Redesigning a two-helix minibinder against a cyclic nucleotide-binding domain

The target is a cyclic nucleotide-binding domain-containing protein from Actinomycetota, and the binder is an 81-residue minibinder. Every structure and every outcome here comes from a structure prediction model; nothing has been measured in an assay.

Target sequence: MATSSKTAAPRPTPAKKPGVRSLAKVPLFRGLSQTHLRSVAALAEEIRYSPGRMIVRTGTPGVAFYVIVEGNAKVLRGRIASAKGTWELGPGDFFGEMALLDGGPRTASVVAETPLTTIRIERASFRQMLRSEPDIALKLLETMAVRMRGLIGQPPL

Starting design: GEEEEEEEEEEEIKEELEELVKKFSELMKDIEEYREMLSIAKEEGASGEEKKEIEKSREDLKKDLEEFEKELEELIKKMRR

Folding the sequences together gives this model.
Amino acid sequence: MATSSKTAAPRPTPAKKPGVRSLAKVPLFRGLSQTHLRSVAALAEEIRYSPGRMIVRTGTPGVAFYVIVEGNAKVLRGRIASAKGTWELGPGDFFGEMALLDGGPRTASVVAETPLTTIRIERASFRQMLRSEPDIALKLLETMAVRMRGLIGQPPL
Amino acid sequence: GEEEEEEEEEEEIKEELEELVKKFSELMKDIEEYREMLSIAKEEGASGEEKKEIEKSREDLKKDLEEFEKELEELIKKMRR
């Protein structure tokens, strides 16, 4: 098991509310109206992470959904000491989607590879949005479906 | 009356949306597993059997995503009424 570095890992920057203008540039939120973007901004937090910071840990309940705005993260499956089965996430990718359900345990960990900026929506906030503004949720799911098609991709040959 | 019918329809739409969110999360989990299989195969190579397994996983995901997309489109149409 990897331990922390010789010095304690820096804590993430305190969360702040994202601006509507910055949300409009995030691929997941592109196409939302100004009114919808304000609703998302009220529920979301922008959080930055230092390289090496673990954002989601295998086996823990999903408490938030994340979209990467800037930087790269690595998905780690299985034992953390093994590099096998890892892959990279970048701007526009999302993770932590189990928070959109009852927070079932994650089967993978997500670690910042670079300075990483995310938009984070807590589970309770997202569920509230589903009930109060389902048209926003449907538009987000449409955009996420497009991303999922890209992740499946072409036949590997 | 008419008002009660609309409230019941709105609640059904919200329940269907929650079900879609659950399916989305399950699909993402399966996609992560698929991408892990691809990553290992690219780094270590894959046997003929392993290649078939990877392709079957991709085809299953493609079907599941198509079903998800159909359900999503149907729910969007319900909201437009």
């Amino acid at each position: 098991m990897a331990t922390s570095s010789k010095t304690a890992a820096p804590r993430p920057t305190p969360a702040k509310k994202p601006g509507v203008r910055s949300l409009a540039k995030v691929p997941l939120f592109r196409g939302l109206s100004q009114t919808h973007l304000r609703s998302v901004a009220a529920l979301a937090e922008e959080i930055r992470y230092s390289p090496g910071r673990m954002i989601v840990r295998t086996g823990t309940p999903g408490v938030a959904f994340y979209v990467i705005v800037e930087g790269n993260a690595k998905v780690l499956r299985g034992r953390i000491a093994s590099a096998k089965g890892t892959w990279e996430l970048g701007p526009g990718d999302f993770f932590g989607e189990m928070a959109l359900l009852d927070g079932g345990p994650r089967t993978a960990s997500v670690v910042a590879e670079t300075p990483l900026t995310t938009i984070r929506i807590e589970r309770a906030s997202f569920r509230q949005m589903l009930r109060s503004e389902p048209d926003i949720a449907l538009k987000l799911l449409e955009t996420m479906a497009v991303r999922m098609r890209g992740l499946i991709g072409q036949p590997p040959l | 009356g008419e008002e009660e019918e609309e409230e019941e329809e709105e609640e059904e739409i919200k329940e269907e949306l929650e079900e879609l969110v659950k399916k989305f999360s399950e699909l993402m989990k399966d996609i992560e597993e698929y991408r892990e299989m691809l990553s290992i195969a690219k780094e270590e190579g894959a046997s003929g059997e392993e290649k078939k397994e990877i392709e079957k996983s991709r085809e299953d995901l493609k079907k599941d995503l198509e079903e998800f997309e159909k359900e999503l489109e149907e729910l969007i149409k319900k909201m437009r009424r």

The starting design lays two long helices against the target. On the first helix, L17, V21, F24, M28 and I31 form a greasy stripe over target residues such as L100, L130, L141 and M148. On the second, L61, L65, F68, L72, L75, I76 and M79 cover a surface running from I152 to P134. Charged residues frame this core: binder E18 pairs with target R131, E36 with R77, E44 with K84 and E69 with R149. Near the far end, R58 hydrogen-bonds to the target backbone at G153 and Q154. This design is the first reference. Each mutant is built on the reference of the moment, and replaces it only if it is predicted to bind better.

The first mutant carries F to N at position 68, in the second helix, where F68 rests on target M148. Given this change, the model would expect binding that is essentially unaltered, and the reference stays. N68 makes no lasting contact with the target, while nearby L20 and V21 now reach L141. The small polar side chain gives up a greasy contact, and these gains may offset the loss.

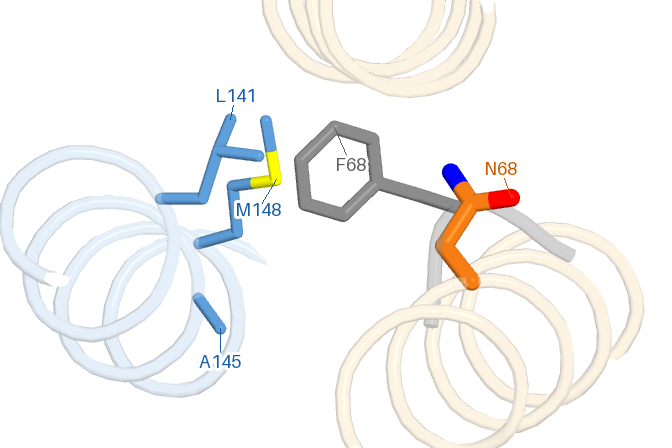
Close-up of F to N at position 68, with the old side chain in gray, the new one in orange and target residues L141, A145 and M148 in blue. Dashes in these pictures mark polar contacts in a single prediction; some don't hold up in repeat predictions, and the text doesn't count them.

The next mutant combines F to M at position 24 with S to A at position 39. F24 sits deep in the first helix's stripe, touching F94, E97, L100, L141, M144 and M148 of the target, and S39 hydrogen-bonds to the backbone of T86. Relative to the reference, predicted binding persists about unchanged, so neither change is kept. M24 still covers L101, L141, M144 and M148, whereas A39 only grazes G85. Methionine is also greasy, which probably helps it stand in for phenylalanine.

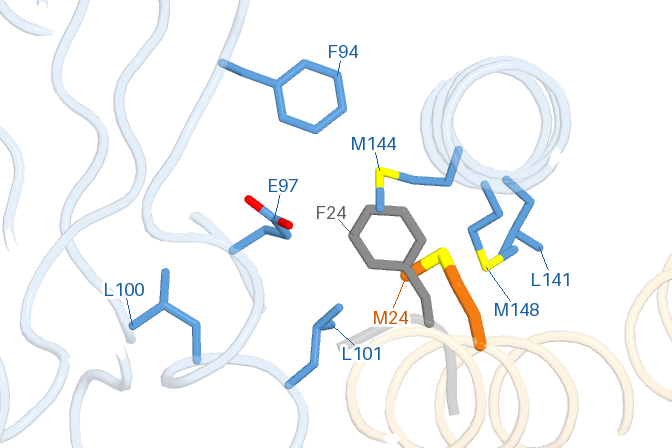
Close-up of F to M at position 24, with target residues F94, E97, L100, L101, L141, M144 and M148.

I to V at position 31 comes next, on its own. I31 lies on the first helix against target M148, L151 and I152. By the model's reckoning, this mutant is about as good a binder as the reference, which remains in place. V31 keeps all three contacts, as might be expected when one branched, greasy side chain replaces another only slightly larger.

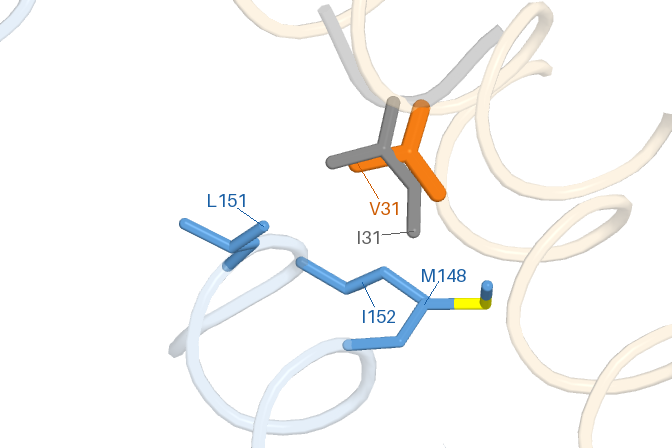
Close-up of I to V at position 31, with target residues M148, L151 and I152.

Two tyrosines follow: L to Y at position 17 and S to Y at position 39. L17 packs against target P134, A137 and L138, and S39 holds its hydrogen bond to the T86 backbone. With the reference as the baseline, the pair is predicted to lower affinity by a large margin, and it is dropped. Y17 still touches L130, A137 and L138 and hydrogen-bonds to the L130 backbone, but Y39 only brushes I80 and A83, and E36 loses its salt bridge with R77. Bulky tyrosines may fit poorly here, though the pair does not show which one does the harm.

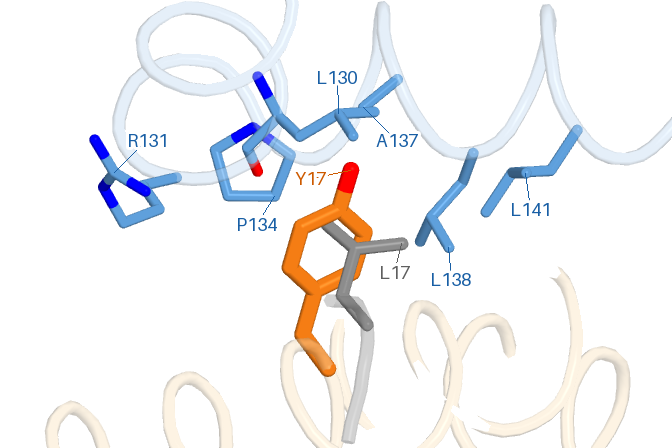
Close-up of L to Y at position 17, with target residues L130, R131, P134, A137, L138 and L141.

Now S to N at position 25 is joined by E to K at position 44. S25 touches target L101, and E44 forms a salt bridge with K84. Predicted binding holds at about the level of the reference, and the reference stands. N25 sits lightly near M98 and D102. K44, now carrying the same charge as K84, makes no lasting contact, so that salt bridge does not seem essential, at least in this combination.

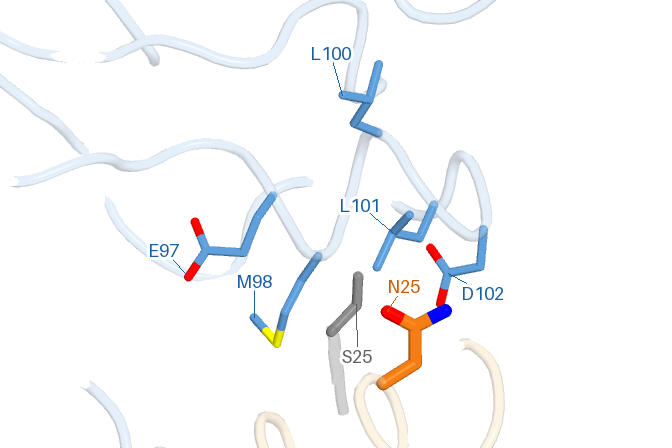
Close-up of S to N at position 25, with target residues E97, M98, L100, L101 and D102.

The following mutant changes L to F at position 27 and L to I at position 65. L27 packs on target M148 from the first helix, and L65 meets M148, R149 and I152 from the second. Given these changes, the model would expect binding that is greatly diminished, and both are discarded. Yet F27 and I65 keep every one of those contacts, and K62 even gains I152. The contacts therefore do not explain the drop; a change of shape in a tightly packed region is one possibility.

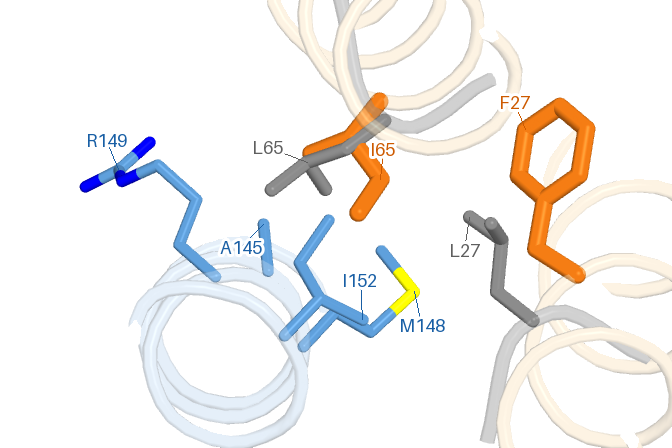
Close-up of L to I at position 65 and L to F at position 27, with target residues A145, M148, R149 and I152.

Next, Y to W at position 34 is paired with E to K at position 49. Y34, on the first helix, only skims target L151, I152 and P156, and E49 touches nothing on the target. Relative to the reference, predicted binding improves, and this mutant becomes the new reference. W34 now packs firmly on I152, as do R58 and K62, while K49 still has no target contact. The larger aromatic surface of tryptophan may suit this greasy patch, but the two changes are not separated.

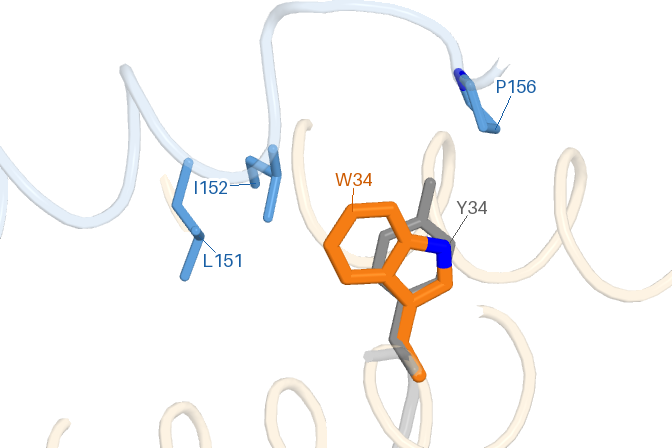
Close-up of Y to W at position 34, with target residues L151, I152 and P156.

With W34 and K49 in place, E to L at position 18 is tried alone. E18 holds a salt bridge with target R131. By the model's reckoning, this mutant is a weaker binder than the reference, and the change is not kept. L18 only grazes R127 and L130, and E11 loses its own salt bridge with R131. Swapping an acid for a greasy side chain beside basic residues plausibly costs charge pairing, although lost pairing alone may not be the whole story.

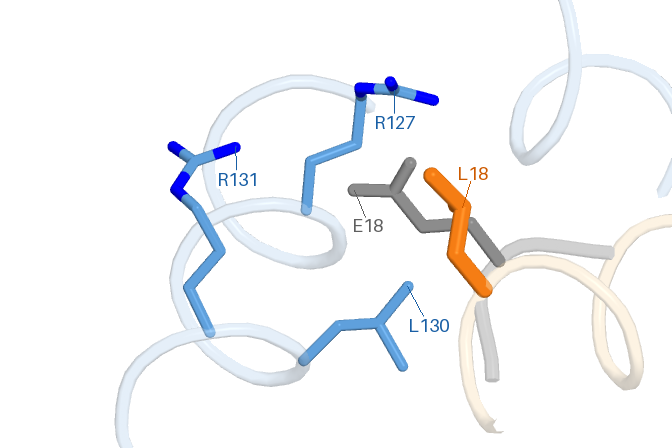
Close-up of E to L at position 18, with target residues R127, L130 and R131.

Position 17 returns with L to G, alongside E to L at position 44. L17 now covers target L130, P134, A137 and L138, and E44 packs on K84 and pairs with its charge. With the reference as the baseline, the two changes are predicted to lower affinity severely, so the reference is retained. G17 barely meets L130 and L138, while L44 still lies on K84 without the salt bridge. Glycine has no side chain to fill the greasy pocket, a likely contributor, though the effect cannot be assigned to it alone.

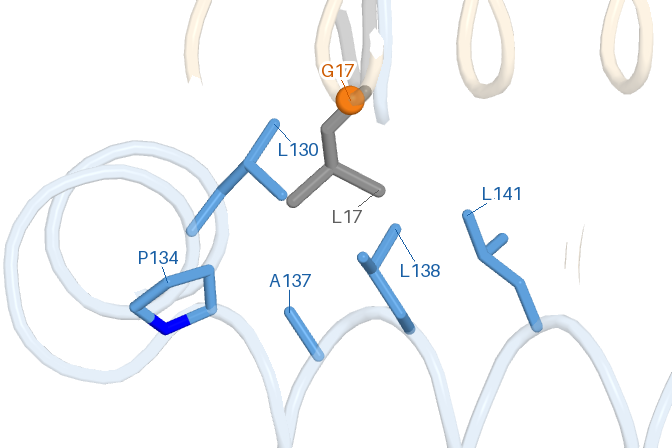
Close-up of L to G at position 17, with target residues L130, P134, A137, L138 and L141.

The next mutant puts T at position 18 in place of E, and L at position 69 in place of E. E18 pairs with target R131, and E69 pairs with R149 while resting on A145. Predicted binding stays about where it was, and the reference is unchanged. T18 only brushes L101, but L69 keeps its packing on A145 and R149, and E66 picks up a salt bridge with R149. That replacement pairing may help cover the loss at position 69.

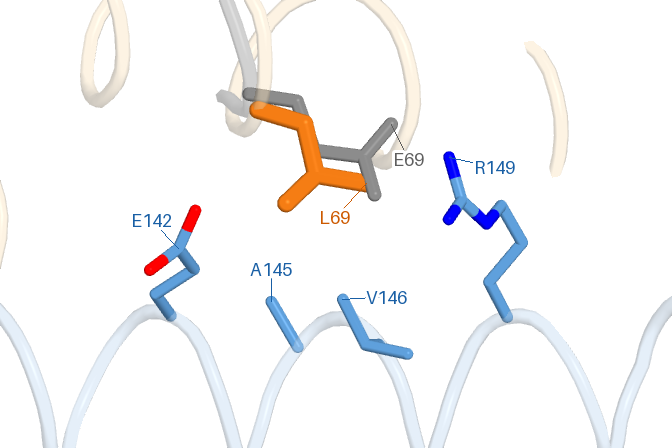
Close-up of E to L at position 69, with target residues E142, A145, V146 and R149.

R to M at position 35 and E to D at position 55 are tried together. R35 packs on target W87 and L151, and E55 lightly touches P155 and P156. Given these changes, the model would expect binding that is practically unaltered, and neither is carried forward. M35 covers W87 and L151 just as before, while D55 loses its faint contact. The long side chain at position 35 seems to work mainly through packing, so its charge may matter little.

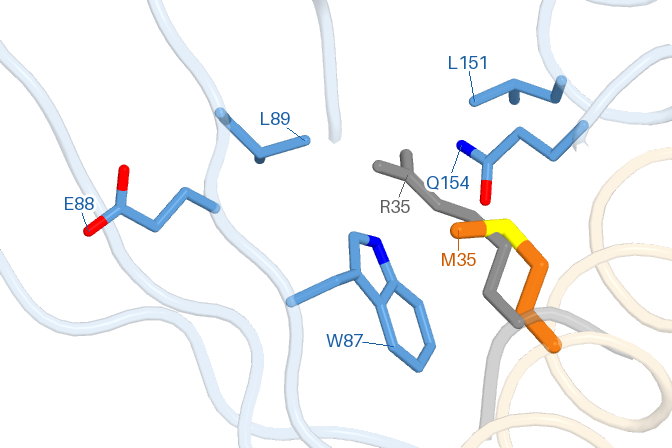
Close-up of R to M at position 35, with target residues W87, E88, L89, L151 and Q154.

A single small change follows: E to D at position 32. E32 packs on target W87 and hydrogen-bonds to T107, but its negative charge lies close to that of E97. Relative to the reference, predicted binding improves, and D32 joins W34 and K49 in the new reference. D32 still packs on W87 and still sits near E97, while the bond to T107 disappears. The contact list does not account for the gain; a shorter acid may simply be easier to accommodate.

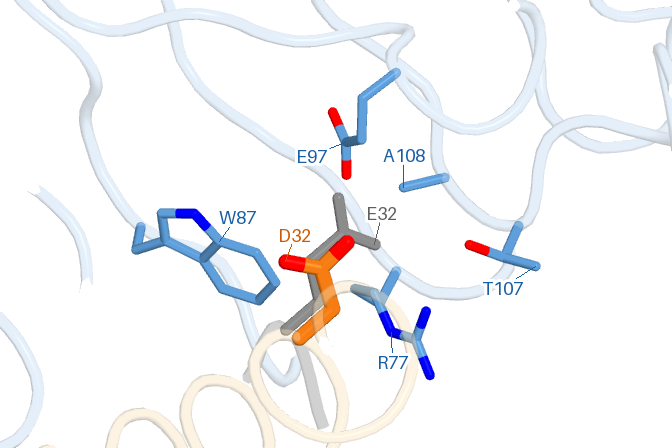
Close-up of E to D at position 32, with target residues R77, W87, E97, T107 and A108.

Position 18 is revisited with E to I, together with E to D at position 66. E18 again pairs with target R131, and E66 just reaches R149. By the model's reckoning, this mutant binds about as well as the reference, which stays. I18 merely skims L101 and L130, whereas D66 forms a salt bridge with R149. The new charge pair may compensate for the one lost at position 18.

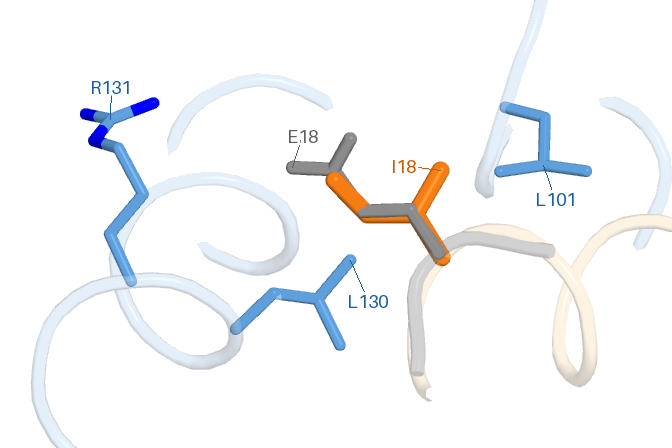
Close-up of E to I at position 18, with target residues L101, L130 and R131.

F to M at position 24 now reappears, this time with S to G at position 25. In the current reference, F24 packs on target F94, L141, M144 and M148, and S25 lies loosely against E97 and M98. With that reference as the baseline, the pair is predicted to raise affinity, and both changes are carried forward. M24 reaches L100, L141, M144, A145 and M148; G25 stays lightly placed by E97, L100 and L101. A flexible, greasy methionine may settle well into this cluster, but the separate contribution of G25 is unknown.

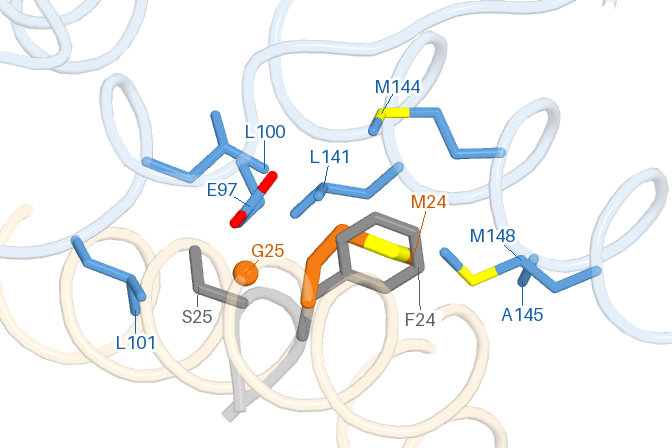
Close-up of F to M at position 24 and S to G at position 25, with target residues E97, L100, L101, L141, M144, A145 and M148.

On this new reference, E to L at position 43 is combined with F to V at position 68. E43 has no lasting target contact, while F68 packs on target L141 and A145. Predicted binding worsens sharply, and the reference is kept. L43 gains packing on K84, but V68 is left without a lasting contact. Losing the large aromatic side chain may contribute, yet N was tolerated here in the starting design, so neither V68 nor L43 can be blamed with confidence.

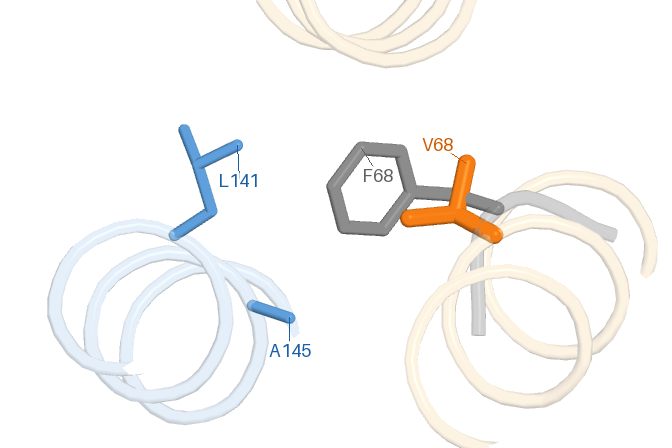
Close-up of F to V at position 68, with target residues L141 and A145.

E to Q at position 33 is tested alone. E33 lies only loosely against target R77. Given this change, the model would expect binding that is about the same, and the reference does not move. Q33 keeps the same light touch. Removing a negative charge that was not firmly paired appears to cost little.

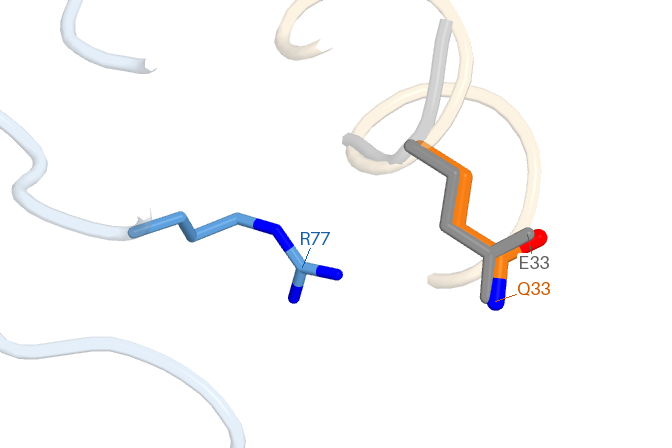
Close-up of E to Q at position 33, with target residue R77.

K to L at position 14 is then combined with E to F at position 36. K14 barely meets target R131, while E36 packs on R77 and forms a salt bridge with it. Relative to the reference, predicted binding is about level, and neither change is adopted. L14 grazes R131 and P134; F36 spreads over R77, G85 and W87, and neighboring E33 takes up the salt bridge with R77. Aromatic packing and the relocated charge pair may together balance what E36 gave.

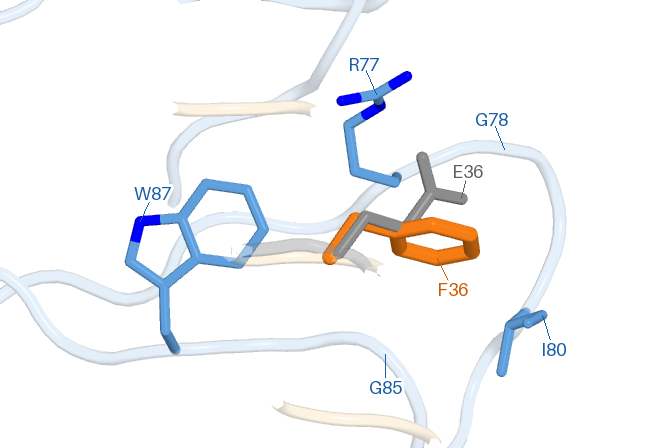
Close-up of E to F at position 36, with target residues R77, G78, I80, G85 and W87.

The best design is therefore the reference carrying M24, G25, D32, W34 and K49. It is predicted to bind far better than the starting design, with a confidently modelled interface.

Final design: GEEEEEEEEEEEIKEELEELVKKMGELMKDIDEWREMLSIAKEEGASGKEKKEIEKSREDLKKDLEEFEKELEELIKKMRR

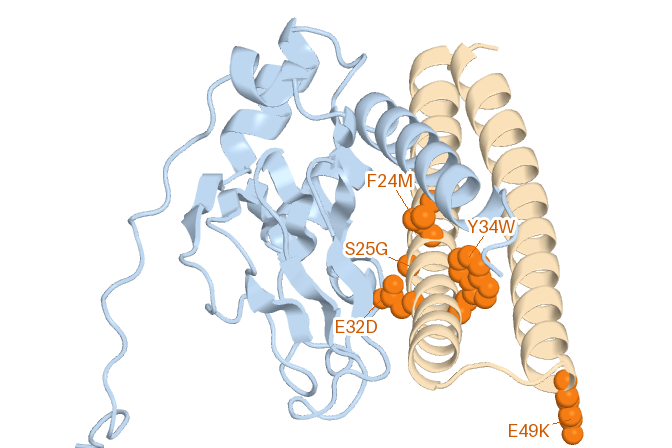
The whole final complex, with the target in pale blue, the binder in pale orange and the side chains that differ from the start as orange spheres.

What this target seems to want is a long, continuous greasy face with charge at its edges. The predictions favor leucine at position 17, over P134 and A137: Y and G there both accompany large losses, though each came with a second change. At position 24, methionine serves at least as well as phenylalanine among L100, L141, M144 and M148, and it improved matters only alongside G25. Position 31 accepts either I or V against M148 and I152. Leucines at 27 and 65 are best left alone together, since changing both was costly. A broad aromatic at position 34 looks favorable over L151, I152 and P156, with the caveat that W34 arrived with K49.

At the rim, aspartate is preferred to glutamate at position 32, beside W87, the clearest single-change gain. An acid at position 18 suits the basic R127 and R131; L alone weakens predicted binding, though T and I pass when paired with other changes. Positions 33, 35 and 36 look more forgiving around R77 and W87, provided some packing or charge pairing remains. The predictions advise against bulky or missing side chains at position 17, and caution at position 68, where N was tolerated early but V, with L43, coincided with a large loss.